# Substitutions in a nanobody designed against a cupin

The target is a cupin from Alphaproteobacteria.

Target sequence: MVLSFITSTPALADNQAGSDYARVVPVTKTEQTVTGQQIVYPAGNPNITSVVVTLQPGEETGRHLHSVPTFGYILDGELAISYEGSPEKTFKAGDGFVEALHTWHNGRAVGEKPVRILAVFIGSDAAPAVTRP

Starting nanobody, numbered sequentially along the chain: QVQLQESGGGLVQPGGSLRLSCAASGSNDPVLSNGWYRQDPGKGRELVALIKSGGSTNYAGSVKGRFTISRDNAKNTVYLEMSSLKPEDTAVYYCNALILIPKILRVEFWGQGTQVTVSS

Predicted starting complex, target first:
Amino acid sequence: MVLSFITSTPALADNQAGSDYARVVPVTKTEQTVTGQQIVYPAGNPNITSVVVTLQPGEETGRHLHSVPTFGYILDGELAISYEGSPEKTFKAGDGFVEALHTWHNGRAVGEKPVRILAVFIGSDAAPAVTRP
Amino acid sequence: QVQLQESGGGLVQPGGSLRLSCAASGSNDPVLSNGWYRQDPGKGRELVALIKSGGSTNYAGSVKGRFTISRDNAKNTVYLEMSSLKPEDTAVYYCNALILIPKILRVEFWGQGTQVTVSS
Repeated sequence: MVLSFITSTPALADNQAGSDYARVVPVTKTEQTVTGQQIVYPAGNPNITSVVVTLQPGEETGRHLHSVPTFGYILDGELAISYEGSPEKTFKAGDGFVEALHTWHNGRAVGEKPVRILAVFIGSDAAPAVTRP
Repeated sequence: QVQLQESGGGLVQPGGSLRLSCAASGSNDPVLSNGWYRQDPGKGRELVALIKSGGSTNYAGSVKGRFTISRDNAKNTVYLEMSSLKPEDTAVYYCNALILIPKILRVEFWGQGTQVTVSS
């Protein structure tokens, strides 16, 4: 009997047209933020807010933090995020992530193209979505 | 850019009174609430008083009956009237504002703080 790992290659299943889930492309599955914190849903009455942020070349979000889980998805361009206490991270179009909690950070467009970001704040009436310095 | 500037702190004797002011600038967006917080060295900030846009107020138990929060919309200024001050009220006092900017996003802004010292 031959034990084979030939079927362990996921690339074929990820790209094969006609699978039951071919139109479903994974973006994010995580219990932790990009800086390794455990995600905890806020108490209180639900208040989900979503926005599209556009940063032109040379523009920045400015230093801020989130008290609620914040999902980010890069619609176009490339985003660099510097974190107080953690290494910088970059994200390209098609990337999804859950932003750091209670961690000061600053995002900027990379290169000469604007970056467009869908941000979804999974919030409540008990906490702000964004805190500025 | 939204900025909050506290004033009115200082040194006062026990039993005395102070009025703190928090002037806001840099936005005409709707304010959901304003708050006063205080912080002892080495500790987190604690809520002292909160006023919501509809006028309802909430106070920490330790200051009820002694402190009053109010808002002057024409001056875009929030006040904390402090009376019957005690040494345990000694702290840096911070104001904050929760603003819908733009339109739907709940954004919290803080002032720089003003020192209140209650000592004989």

All structures and binding effects described here are computed, not measured.

## I101->E/L105->I/F109->Y

This candidate, with three substitutions in the binder's CDR3 loop, is a predicted improvement on the starting design and becomes the running best. Binder L105 rests against target F121 and V130, whereas isoleucine keeps F121 and exchanges V130 for V51, which binder I104 now also reaches. The β-branched side chain may fit this hydrophobic strand surface better. Binder Y109 lies against target R132 as the phenylalanine does, and position 101 has no stable contact before or after, but no substitution can be credited alone.

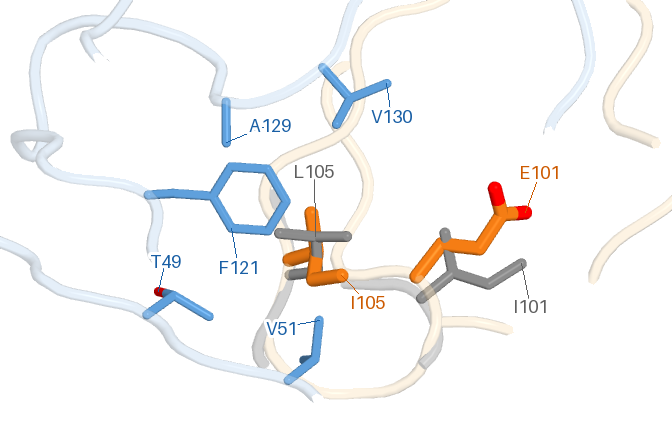
Binder L105->I and I101->E with target T49, V51, F121, A129 and V130, showing old side chains in gray, new ones in orange and target residues in blue. Throughout, dashed lines are the polar contacts of just the one model drawn; a bond that most other predictions lack is treated as absent in the text.

## K52->R/G54->D/I105->L/Y109->F

Owing to these substitutions, the modelled complex weakens greatly, and the running best stands. Leucine at binder position 105 meets target F121, A129 and V130 but gives up V51, as does binder I104. This suggests that reaching V51 matters more than spreading toward A129 and V130. Binder F109 stays on target R132. The CDR2 positions 52 and 54 never engage the target steadily, so contacts cannot explain any part they play.

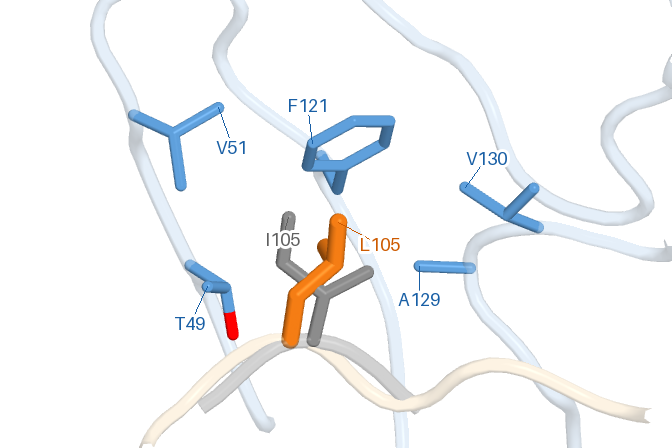
Binder I105->L with target T49, V51, F121, A129 and V130.

## S33->A/I105->L/Y109->F

In the prediction, this combination seems to hurt binding, and it is set aside. Binder L105 again loses target V51, this time retaining only F121. Position 33 in CDR1 has no lasting contact in either form, and binder F109 keeps target R132. The repeated decline points toward the binder's I105, the Y109 hydroxyl or both as useful, without separating them.

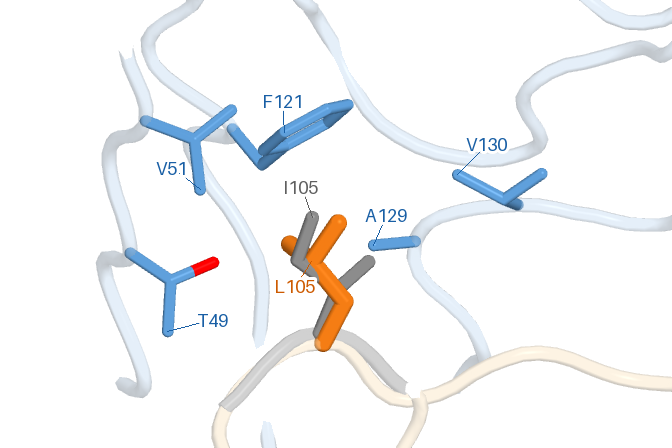
Binder I105->L beside target V51 and F121, with T49, A129 and V130 also drawn.

## L98->W/P102->F/I104->V/R106->K

What these CDR3 substitutions do is raise predicted binding, and all four enter the running best. Binder L98 touches only target P128, while tryptophan covers A126, A127 and P128. A broad indole plausibly suits this loop, whose small side chains leave room for a flat ring.

Binder K106 keeps the arginine's main-chain hydrogen bonds with target A129 and V130 and its bond to the A127 backbone. It trades the contacts with target D125 for a bond to the S124 backbone and packing against P128. Binder V104 holds target T49 but loses V51, and position 102 forms no stable contact either way. The gain may therefore arise at the target loop, although the substitutions are not tested separately.

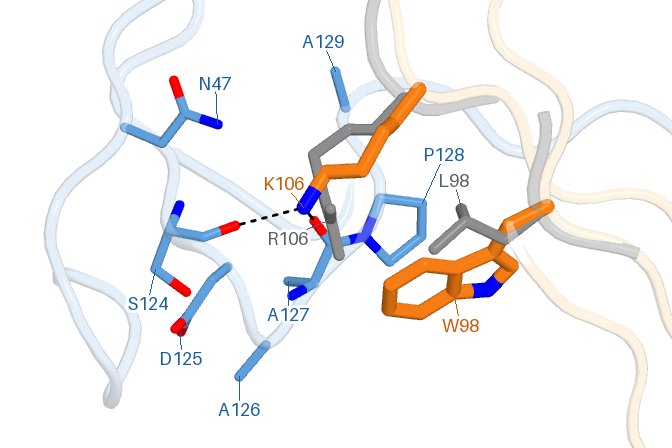
Binder R106->K and L98->W with target N47 and S124 through A129.

## I105->L/K106->P/Y109->F

Under these substitutions, the interface is expected to become much weaker, and none is kept. The model cannot place the candidate reliably, so its contacts are unknown. Proline lacks both the backbone NH used in strand-like pairing and the amine that binder K106 offers the target loop. That is a plausible cause, though the changes at binder positions 105 and 109 may add to it.

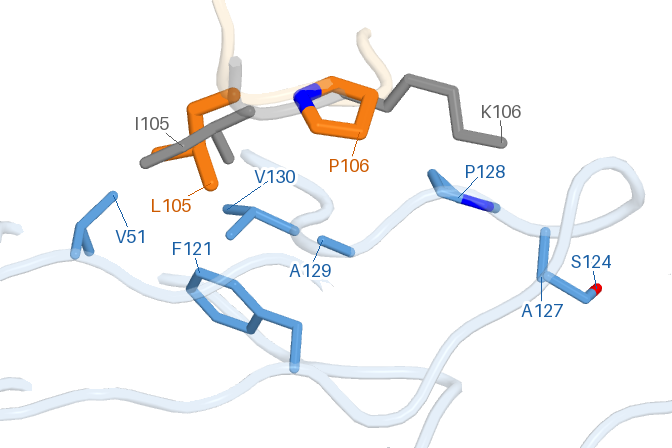
Binder K106->P and I105->L, laid onto the earlier design's pose, with target V51, F121, S124 and A127 through V130.

## E101->D/Y109->L

The computed interface for this pair is likely far worse than that of the running best, which is retained. Binder E101 only grazes target R132, whereas aspartate forms a salt bridge with it, and binder L109 still leans on the same arginine. The contacts alone do not explain the decline. One possibility is that an aromatic ring supports the flat guanidinium group in a way leucine cannot, and that the salt bridge does not compensate.

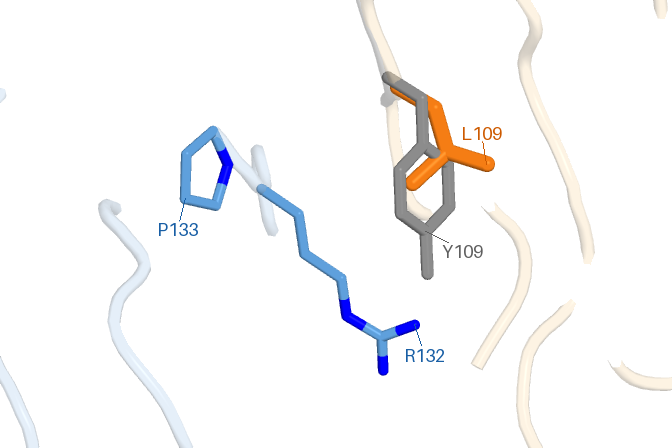
Binder Y109->L with target R132 and P133.

## W98->L/E101->I/V104->I/Y109->F

This return to four starting residues is a large predicted regression and is discarded. Where binder W98 spans target A126 to P128, leucine scarcely reaches P128. Binder K106, though unchanged, loses its bonds to the target S124 and A127 backbones and its packing against P128, so the tryptophan may help to position it. Binder I101 gives up a marginal contact with target R132, while binder positions 104 and 109 keep their partners.

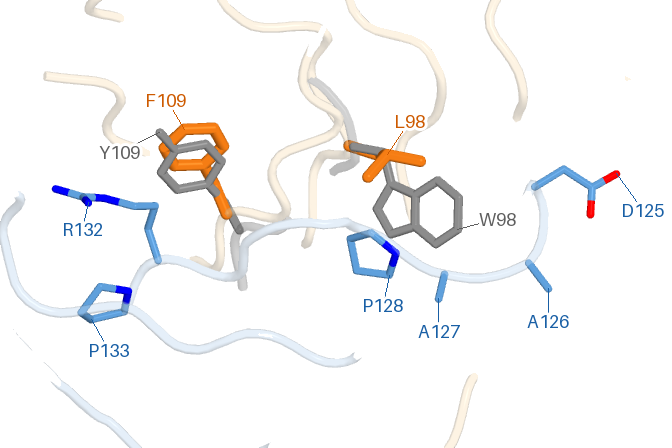
Binder W98->L and Y109->F with target D125 through P128, R132 and P133.

## W98->L/K106->Q/Y109->F

With these substitutions the predicted complex weakens, leaving the running best in place. Binder L98 retains only target P128. Binder Q106 preserves the main-chain pairing with target A129 and V130 but loses the lysine's hold on S124, A127 and P128. Binder F109 remains against target R132, and binder E101 gains a salt bridge there, apparently too little to offset the looser grip on the loop.

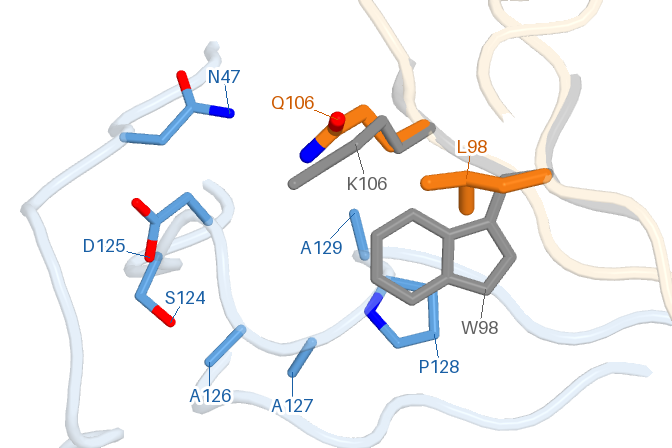
Binder K106->Q and W98->L with target N47 and S124 through A129.

## K52->Y/K106->N

This pair appears to hurt modelled binding and is not carried forward. Binder N106 pairs with the main chain of target A129 and V130, but the contacts with S124, A127 and P128 disappear even with binder W98 present. Position 52 in CDR2 still has no steady partner. The likelier cause is thus that a short, neutral amide cannot replace a long side chain presenting a positive charge to backbone carbonyls.

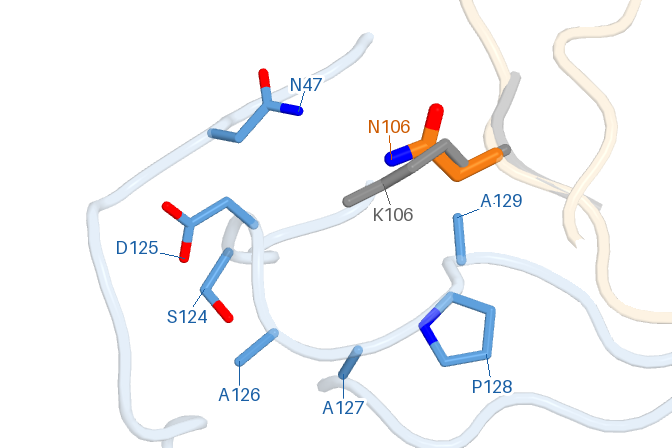
Binder K106->N with target N47 and S124 through A129.

## E101->I/I105->L/K106->P/Y109->F

Under this set, the interface is predicted to become far weaker, and the running best is unchanged. No dependable bound arrangement emerges, so old and new contacts cannot be compared. The result resembles that of I105->L/K106->P/Y109->F and again fits the idea that proline at binder position 106 suits the target loop poorly. Adding isoleucine at 101 brings no rescue.

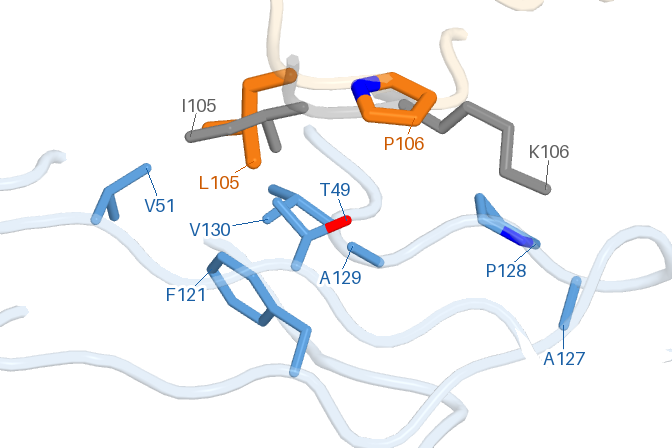
Binder K106->P and I105->L, laid onto the earlier design's pose, with target T49, V51, F121 and A127 through V130.

## S33->R/V104->I

The modelled interface for this candidate is likely better than that of the running best, which it replaces. Binder position 104 sits against target T49 as either valine or isoleucine, and R33 in CDR1, like the serine, has no persistent contact. The contacts therefore leave the gain unexplained. Isoleucine's extra carbon might cover T49 more fully, or the arginine might act indirectly.

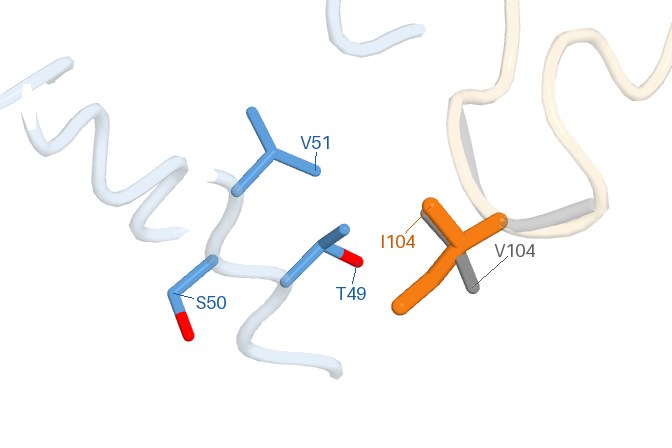
Binder V104->I with target T49, S50 and V51.

## K106->Q/Y109->F

This pair is a predicted regression from the running best and is dropped. Binder Q106 keeps the main-chain pairing and here also bonds to the target A127 backbone, but it loses S124 and P128. Glutamine thus seems at most a partial substitute for lysine. Binder F109 still meets target R132, although a cost from the missing hydroxyl cannot be excluded.

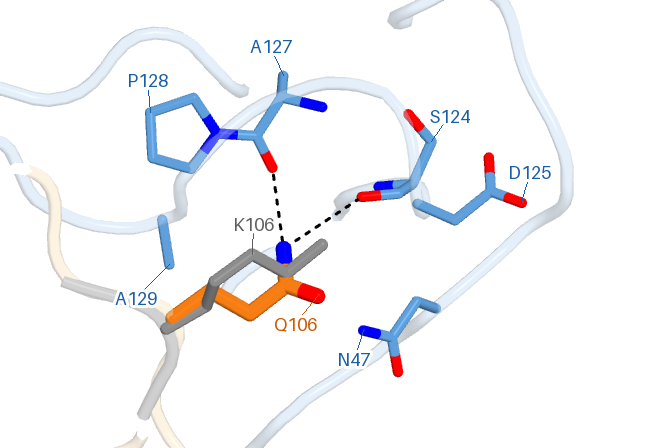
Binder K106->Q with target N47, S124, D125 and A127 through A129.

## I104->Q/V107->P/E108->I/Y109->S

The effect of these substitutions is to reduce predicted binding sharply, and they are rejected. The candidate has no trustworthy placement, so only the old contacts offer clues. Binder V107 rests on target V130 and R132. Binder E108 pairs with the main chain of those residues, lies against target P128 and T131, and hydrogen-bonds to T131. Proline could distort this pairing, and an isoleucine side chain cannot hydrogen-bond. The binder also gives up a hydrophobic partner for target T49 and the ring beside R132.

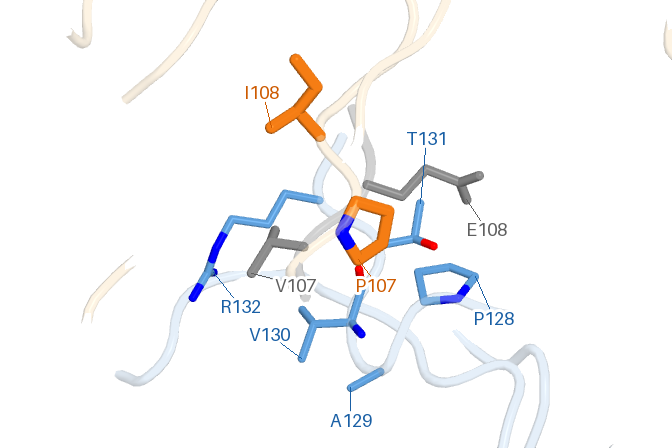
Binder E108->I and V107->P, laid onto the earlier design's pose, with target P128 through R132.

## E101->Q/I105->A/V107->D/Y109->N

Under these substitutions, the computed interface becomes much weaker, so the running best remains. Again the bound geometry is too uncertain to read. Alanine at binder position 105 is probably too small to span target V51 and F121, binder D107 would put a charge against hydrophobic target V130, and binder N109 offers target R132 no ring. Lost nonpolar packing is a reasonable explanation, but the share of each substitution, including E101->Q, is unknown.

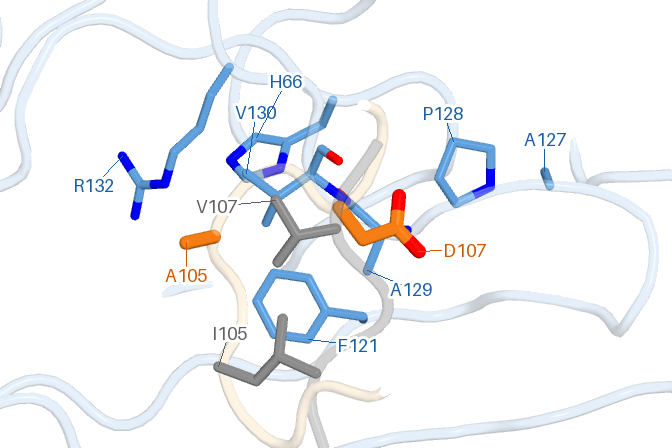
Binder V107->D and I105->A, laid onto the earlier design's pose, with target H66, F121, A127 through V130 and R132.

## K106->P/Y109->F

The predicted interface for this pair is likely far worse than that of the running best, and neither substitution is kept. Here binder P106 is placed against target A129 and retains main-chain bonding with A129 and V130, but the lysine's contacts with S124, A127 and P128 vanish. Binder F109 stays on target R132, and binder W98 additionally touches target D125. Proline's apparent cost therefore cannot simply be put down to lost pairing; the missing amine and a constrained backbone may both contribute.

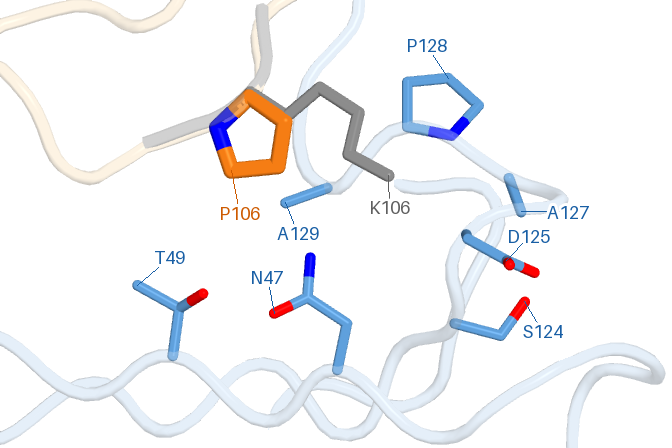
Binder K106->P with target N47, T49, S124, D125 and A127 through A129.

## S33->R/L98->W/I101->E/P102->F/L105->I/R106->K/F109->Y

The overall best is the candidate produced by S33->R/V104->I. It differs from the start by these seven substitutions, position 104 having returned to isoleucine. Its interface is modelled with confidence, and its predicted binding is far better than that of the starting design.

Final sequence: QVQLQESGGGLVQPGGSLRLSCAASGSNDPVLRNGWYRQDPGKGRELVALIKSGGSTNYAGSVKGRFTISRDNAKNTVYLEMSSLKPEDTAVYYCNAWILEFKIIKVEYWGQGTQVTVSS

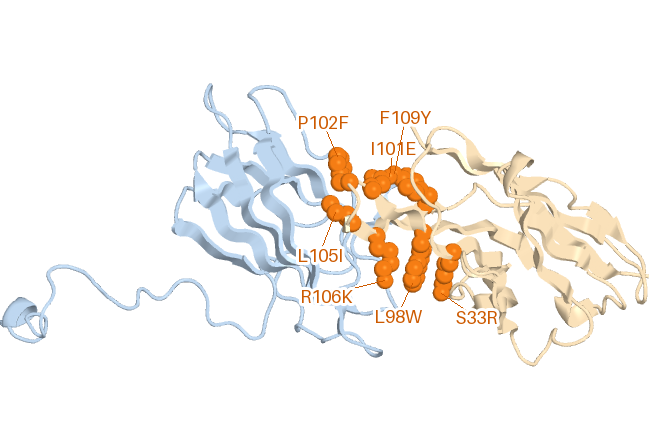
The whole final complex, with the target in pale blue, the binder in pale orange and side chains that differ from the start as orange spheres.

Against this target, the predictions favor a CDR3 whose positions 106 and 108 pair with the main chain of target A129, V130 and R132. Around that pairing, they favor a broad aromatic such as binder W98 over target A126 to P128, and a long cationic side chain, binder K106, reaching the backbone of the same loop. Binder I104 and I105 supply branched hydrophobic groups for target T49, V51 and F121, and binder Y109 supplies a ring for target R132. Binder V107 and E108, present in every running best, cover target P128 and V130 to R132. Binder R33, E101 and F102 have little or no direct contact, and their value is unresolved.

Because substitutions always come in groups, each preference is an inference. With that caution, the predictions disfavor proline or a neutral amide at binder position 106, leucine at 98 or 105, loss of the ring at 109, and wholesale replacement of the nonpolar residues from 104 to 109. They also give no support to trading this packing for a salt bridge with target R132.